Antibody recognition of a DUF86 domain-containing protein

Target, a DUF86 domain-containing protein from Hyphomicrobiales (possibly one domain of it): MTDRTYWRLMDMKNAILEIRKLLIDKTPEAVATDMATRAAFERFLEILSEASRHIPENWKSEHQDIPWRQVADLGNFIRHVYHRIDLDVLWAIYTDDLDPLERVVDFLLHRAKPDV

Starting antibody Fv, numbered sequentially along each chain: VH: EVQLLESGGGLVQPGGSLRLSCAASGFSIEKSYMSWVRQAPGKGLEWVSSISRYDSNLYYADSVKGRFTISRDNSKNTLYLQMNSLRAEDTAVYYCARTERGMFPLYLGLDVWGQGTTVTVSS VL: QAVLTQPASLSASPGASASLTCTLRSGESIDDYIIYWYQQKPGSPPQYLLRYDSDSSKQQGSGVPSRFSGSKDASANAGILLISGLQSEDEADYYCMIWDGRSKVFGGGTKLTVL

This is the structural model for those sequences.
Amino acid sequence: MTDRTYWRLMDMKNAILEIRKLLIDKTPEAVATDMATRAAFERFLEILSEASRHIPENWKSEHQDIPWRQVADLGNFIRHVYHRIDLDVLWAIYTDDLDPLERVVDFLLHRAKPDV
Amino acid sequence: EVQLLESGGGLVQPGGSLRLSCAASGFSIEKSYMSWVRQAPGKGLEWVSSISRYDSNLYYADSVKGRFTISRDNSKNTLYLQMNSLRAEDTAVYYCARTERGMFPLYLGLDVWGQGTTVTVSS
Amino acid sequence: QAVLTQPASLSASPGASASLTCTLRSGESIDDYIIYWYQQKPGSPPQYLLRYDSDSSKQQGSGVPSRFSGSKDASANAGILLISGLQSEDEADYYCMIWDGRSKVFGGGTKLTVL
Repeated sequence: MTDRTYWRLMDMKNAILEIRKLLIDKTPEAVATDMATRAAFERFLEILSEASRHIPENWKSEHQDIPWRQVADLGNFIRHVYHRIDLDVLWAIYTDDLDPLERVVDFLLHRAKPDV
Repeated sequence: EVQLLESGGGLVQPGGSLRLSCAASGFSIEKSYMSWVRQAPGKGLEWVSSISRYDSNLYYADSVKGRFTISRDNSKNTLYLQMNSLRAEDTAVYYCARTERGMFPLYLGLDVWGQGTTVTVSS
Repeated sequence: QAVLTQPASLSASPGASASLTCTLRSGESIDDYIIYWYQQKPGSPPQYLLRYDSDSSKQQGSGVPSRFSGSKDASANAGILLISGLQSEDEADYYCMIWDGRSKVFGGGTKLTVL
């Protein structure tokens, strides 16, 4: 039986993995001038952001070390203000913030996982 | 405790140079978006310069571009502003400030300010 | 470059409300910008008050009383700082700020007097 929360957590996990695959061995300067790579990076961040909005609030409240509001806001930033957002902001998310977020997502996946 | 402390201000002649320092404590400036903001006597706030995380972007107000250089030394946890070709209109209190710190740093609000250091450019 | 305009001064009585405006004069809408607000008392550095983009995307600064709030007036193309229940310690200069994509742009500041 699929749990909607489980699938949303899987969307977050897969987006994180795809971002790492996309950006491995790249520099922020190279990505800034490669529109296709930047667009893919932004799209995976949008997917991550949207999926995070469907995680139950009481589950999020147990993990307040994650700034869930900012995670949820990321998609809106990309869609509405992306020409004003610095790539180094998005790059900082990639280099510093995906690992802590993934650890929480993995913990919540175990909680949501069907017993079989 | 998070703190910023500016130093290096003083009296300097027009055309002179000065280097301001901003020592940070309670956080690492390496992963922070940092700014310099100045305030001339009796005037409002004027943004001067910013340095992004990982030094990917350096930003300068048009009034200082080509004359001022922002930098940091992560080993000393210190931000710098090198000011060259100083003019009378550069007379101000200079603040260093940090953007909102944390994960997913989408916002550029200046949430921590130093006490300021005074620069006076006069003959 | 964007320009933010604030009235130079505003007076209000203790216990009343003050509405401080921050008007964007560029060809763009205030709805496309996050508005940041700062308070500065004489002889002190500025302090961060709050930011506002929308009712679902706003944040109060640490330790800032809930009587400070932000909003936008789209018809005036302006950000608004509302201070309710005015107290004597609210007497200060207030600055708005935006990020225009390459620079931080401050308004000229409003001196609030509490009489």

All structures and binding outcomes described here are predictions, and none is a measurement.

Mutant 1. VH S52Y and Y54F, with VL I34N and D53Y, score above the starting design. In CDR-H2, VH Y52 trades serine's hydrogen bond to target D88 for packing across D88, V89 and A92. VH F54 gives up hydrogen bonds to target T95 and D96 and lies against D88, W91, A92 and T95, suggesting that this partly nonpolar helix face suits aromatic rings. The two new VL side chains only graze the target. The pose also shifts, and the gain cannot be assigned to any one edit. All four carry forward as the baseline.

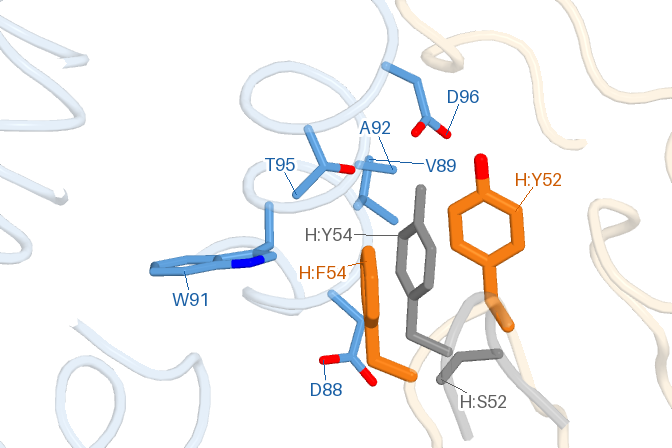
VH Y54F and S52Y beside target D88, V89, W91, A92, T95 and D96, with old side chains gray, new ones orange and target residues blue. In every panel, a dashed line is a polar contact in that particular model; only those that persist from model to model count as bonds in the text.

Mutant 2. VL R102D is predicted to impair binding and is dropped. The CDR-L3 arginine rests against target H83, whereas the shorter aspartate finds no lasting partner. Nearby VL W99 also loses its packing against target I85 and V89. Lost reach may be responsible, or an added negative charge facing a region that contains target D86 and D88.

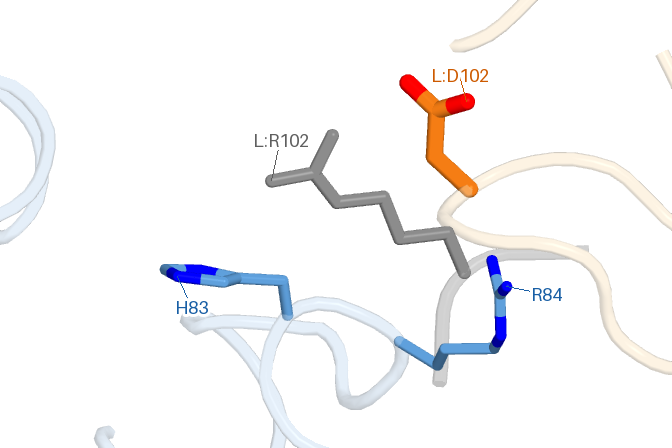
VL R102D with target H83 and R84.

Mutant 3. Combining VH F54M with VL Y53V, S57G and G101A scores far below the baseline, which stands. Methionine abandons the helix face that VH F54 covers and merely brushes target P28. In CDR-L2, VL V53 has no stable contact, and VL G57 lacks the hydroxyl that bonds to target D73. VL A101 loses glycine's backbone hydrogen bond with target D86. Any of these losses could contribute.

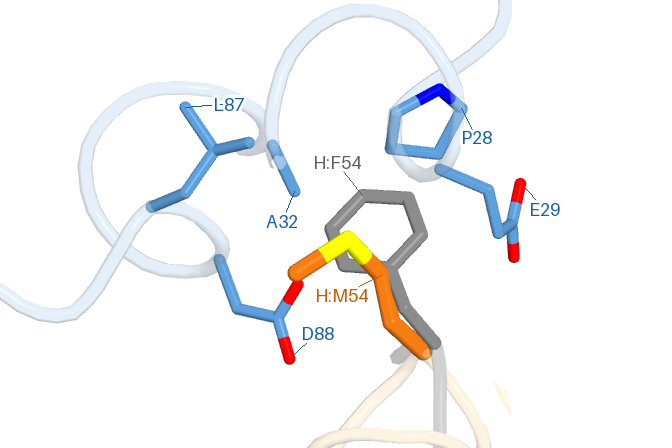
VH F54M near target P28, E29, A32, L87 and D88, with the old binder laid onto the new pose.

Mutant 4. The set of VH N57T and Y107H with VL D100N and R102P is computed to be unfavorable and is not kept. VH T57 still hydrogen-bonds to target D88. In CDR-H3, however, VH Y107 packs against target Q70 and bonds to D73, while the shorter histidine hardly reaches D73. Both VL edits remove contacts with target H83, including a backbone hydrogen bond from VL D100. The cost may therefore be spread over both chains.

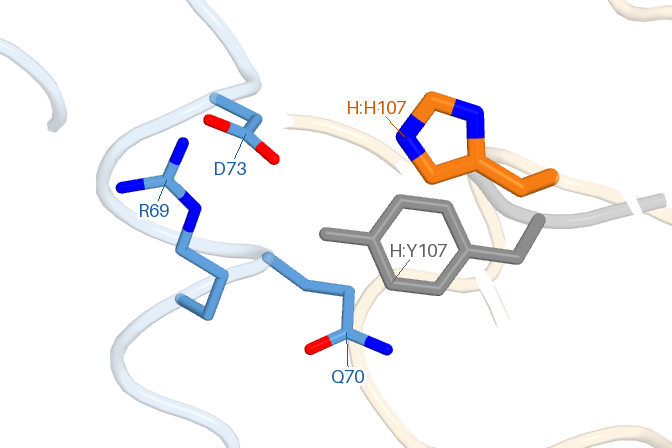
VH Y107H with target R69, Q70 and D73.

Mutant 5. VL N34K scores far below the baseline and is discarded. The CDR-L1 asparagine makes only glancing contact with target F77. A long, charged side chain may be hard to accommodate beside that ring, but the mutant cannot be placed reliably on the target, so contacts cannot explain the result.

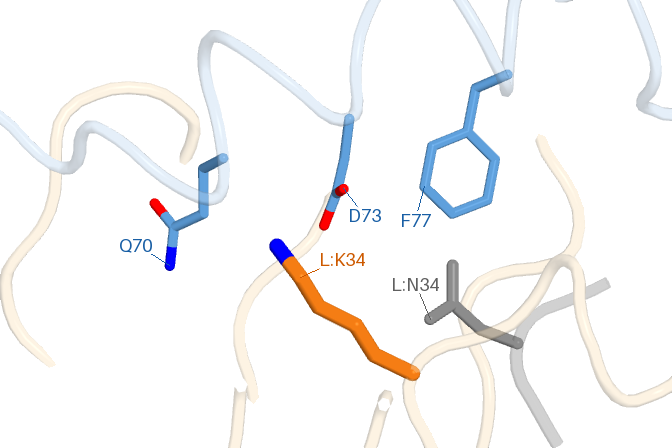
VL N34K with target Q70, D73 and F77.

Mutant 6. VL S57N is predicted to improve binding and joins the baseline. This CDR-L2 position keeps its hydrogen bond to target D73 and now also packs against R69. The larger, neutral amide appears able to serve both residues, which lie one helical turn apart. Elsewhere, VH F104 gains contact with target Q70. The improvement comes even though framework residue VL R51 now sits near the like charge of target R69.

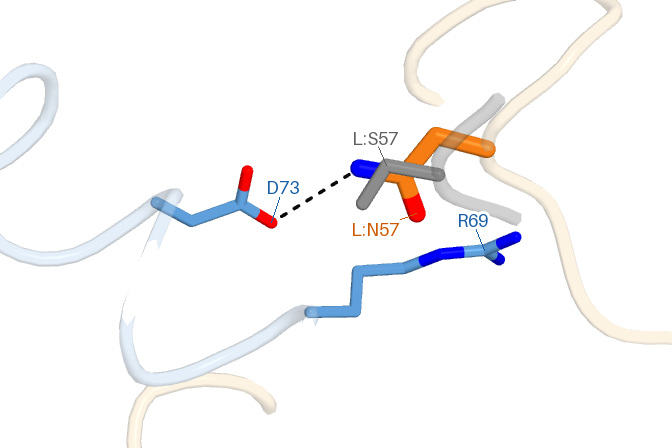
VL S57N with target R69 and D73.

Mutant 7. Together, VL Y33H, Y53L, D100L and G101R are computed to be strongly unfavorable, and none is retained. All four new residues lack persistent target contacts. Leucine cannot reproduce the baseline's hydrogen bond from VL Y53 to target N76, and the backbone bond from VL G101 to target D86 disappears. In a shifted pose, VL R102 gains a salt bridge with target D86, but VH F54 and S56 let go of target D88. The new ion pair apparently cannot offset the wider disruption.

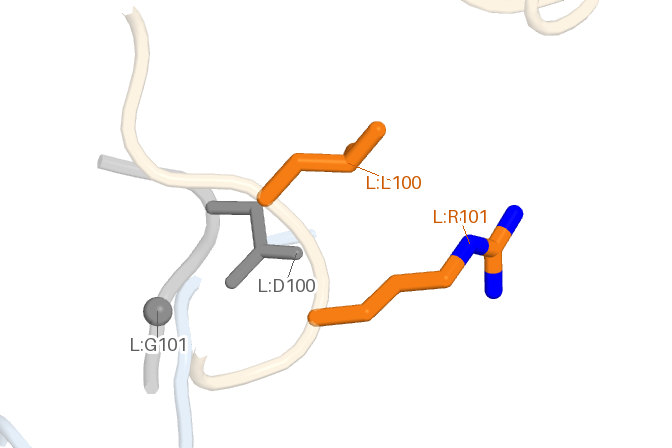
VL G101R and D100L, with the old binder laid onto the new pose and no target residue near enough to draw.

Mutant 8. The reversion VH F54Y scores below the baseline, so phenylalanine stays. Of target D88, W91, A92 and T95, tyrosine retains only W91, and it does not recover the hydrogen bonds it makes in the starting design. Nearby VH S56 also loses its bonds to target D88. This single edit suggests that, in the present setting, an added hydroxyl keeps the ring from settling against the helix.

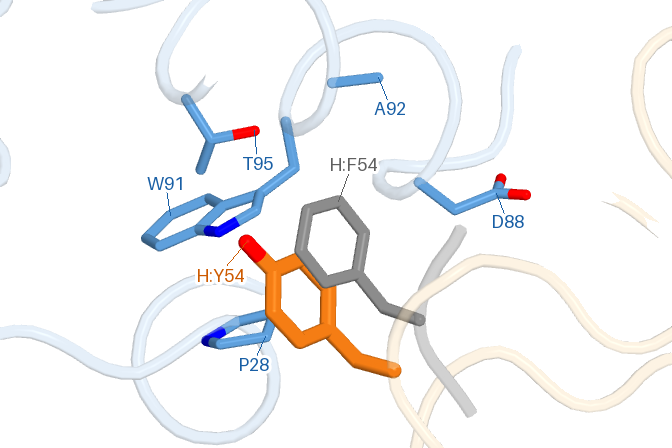
VH F54Y with target P28, D88, W91, A92 and T95.

Mutant 9. VL G101Q is predicted to impair binding and is set aside. In place of glycine's backbone bond with target D86, the CDR-L3 glutamine bonds to the backbone of target R84 and D86 and packs along R84, I85 and D86. These richer local contacts do not explain the decline. The cost may lie elsewhere, since VH S56 loses its hydrogen bonds to target D88, and VL Y53 its bond to target N76.

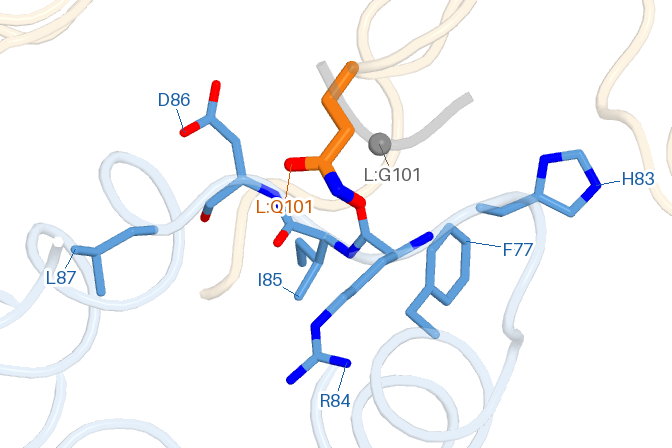
VL G101Q with target F77 and H83 through L87.

Mutant 10. With VL N57D, the design scores far below the baseline, and asparagine is kept. Aspartate has nearly the same shape and still lies against target R69, but it lacks the amide hydrogen-bond donor and brings a negative charge close to target D73. Repulsion there probably outweighs any attraction to the arginine. Across the interface, VH Y52 and F54 also lose some packing.

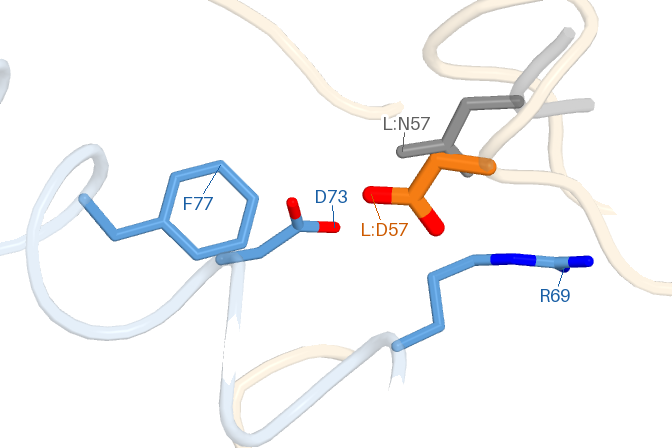
VL N57D with target R69, D73 and F77.

Mutant 11. VH R101H is computed to be highly unfavorable and is not carried forward. The CDR-H3 arginine forms salt bridges with target D96 and D97. Histidine, shorter and mostly uncharged at neutral pH, holds no target residue consistently. VH R53 picks up a salt bridge to target D97, but VH F54 loses contact with target D88 and W91. The acidic pair seems to call for a long, positive side chain here.

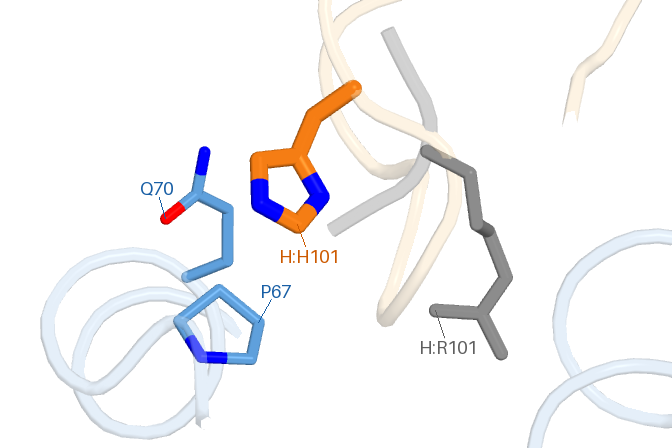
VH R101H near target P67 and Q70, with the old binder laid onto the new pose.

Mutant 12. VH P105A scores about level with the baseline, which keeps proline. The CDR-H3 proline sits against target I93, while alanine just skims target V89. Other contacts are exchanged: VH F104 loses target L74, for instance, and VH R101 gains target A92. These changes may roughly cancel, and the proline ring itself appears dispensable.

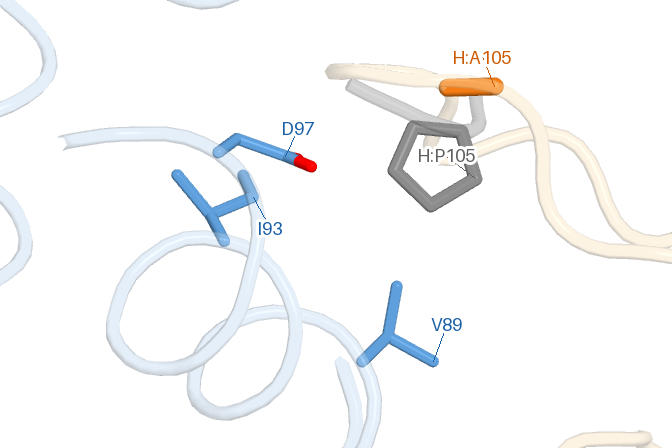
VH P105A with target V89, I93 and D97.

Mutant 13. VH Y52M, M103Y, P105K and Y107W are jointly predicted to impair binding severely, leaving the baseline in place. VH Y103 preserves methionine's packing against target I66, P67, D97 and P100 and adds a hydrogen bond to the L101 backbone. However, VH M52 loses target V89 and A92, VH K105 leaves target I93, and VH W107 lacks the bond to target D73. Placing a charge where proline meets a nonpolar surface may be costly, though no edit is tested alone.

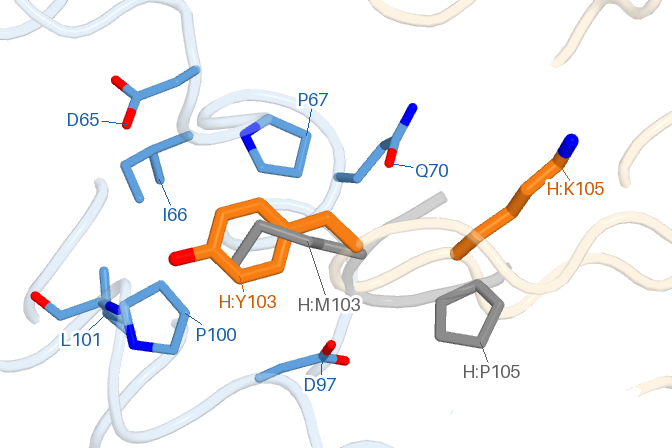
VH M103Y and P105K with target D65, I66, P67, Q70, D97, P100 and L101.

Mutant 14. The combination of VH R53K, F54V and F104I with VL D100S scores far below the baseline and is dropped. In CDR-H3, VH F104 nestles among target V71, L74, I93 and L101, with its backbone bonded to D97. In the shifted pose, isoleucine instead meets target Q70, L74 and F77. VH V54 loses the ring's broad packing, VH K53 moves its salt bridge from target D96 to D97, and VL S100 has no regular contact. The smaller, branched side chains probably cannot cover what the two rings do, although their effects are not separated.

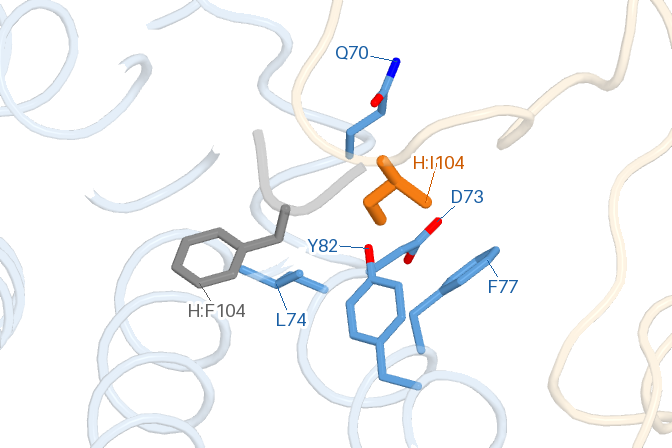
VH F104I near target Q70, D73, L74, F77 and Y82, with the old binder laid onto the new pose.

Mutant 15. VH N57V is computed to be unfavorable and is not adopted. The CDR-H2 asparagine hydrogen-bonds to target D88 through both backbone and side chain. Valine, whose side chain cannot donate a hydrogen bond, disengages, and neighboring VH S56 loses its own bonds to the same aspartate. The two loop residues may therefore hold target D88 as a unit.

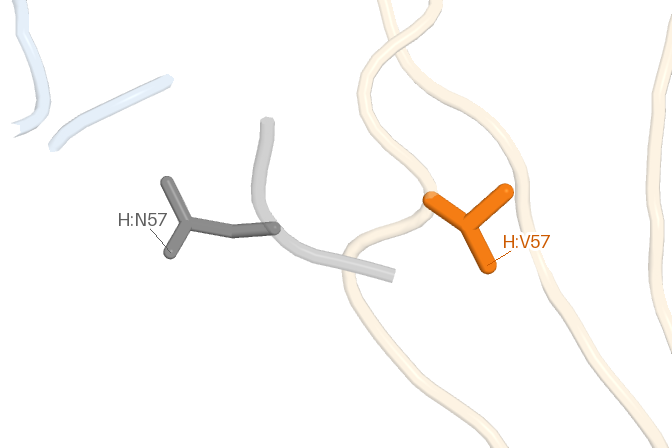
VH N57V, with the old binder laid onto the new pose and no target residue near enough to draw.

The best design is mutant 6, carrying VH S52Y and Y54F with VL I34N, D53Y and S57N. It scores far above the starting design, and its interface is predicted with moderate confidence.

Final sequence: VH: EVQLLESGGGLVQPGGSLRLSCAASGFSIEKSYMSWVRQAPGKGLEWVSSIYRFDSNLYYADSVKGRFTISRDNSKNTLYLQMNSLRAEDTAVYYCARTERGMFPLYLGLDVWGQGTTVTVSS VL: QAVLTQPASLSASPGASASLTCTLRSGESIDDYNIYWYQQKPGSPPQYLLRYYSDSNKQQGSGVPSRFSGSKDASANAGILLISGLQSEDEADYYCMIWDGRSKVFGGGTKLTVL

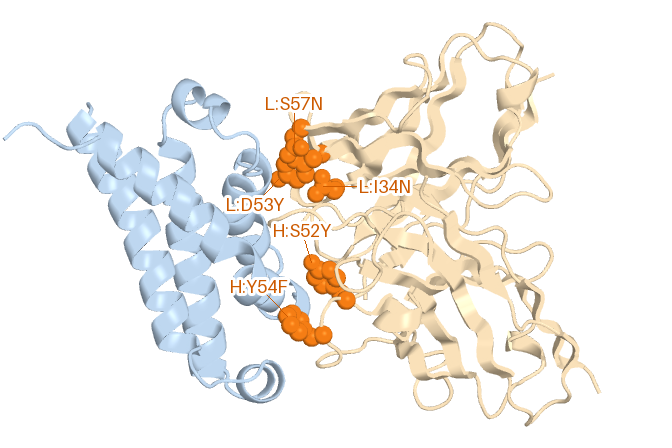
The whole final complex, with the target pale blue, the binder pale orange and side chains that differ from the start as orange spheres.

Against this target, the predictions favor nonpolar packing on the helices, surrounded by partners for the aspartates. VH Y52 and F54 cover the face around target A92, with phenylalanine preferred to tyrosine at VH 54. VH F104 occupies the hydrophobic patch formed by target V71, L74, I93 and L101, flanked by VH M103 and L106. The case for aromatic rings at these sites rests on contacts and combined edits.

Among polar groups, the predictions favor arginine at VH 101 for target D96 and D97, and hydrogen-bond donors at VH 56 and 57 for target D88. Target D73 is best served by a neutral amide at VL 57, alongside VH Y107. In CDR-L3, glycine at VL 101 and arginine at VL 102 fare best among the residues tried, while VH 105 in CDR-H3 tolerates alanine. The predictions argue against a negative charge beside target D73, lysine at VL 34, and new local contacts that come at the expense of established hydrogen bonds.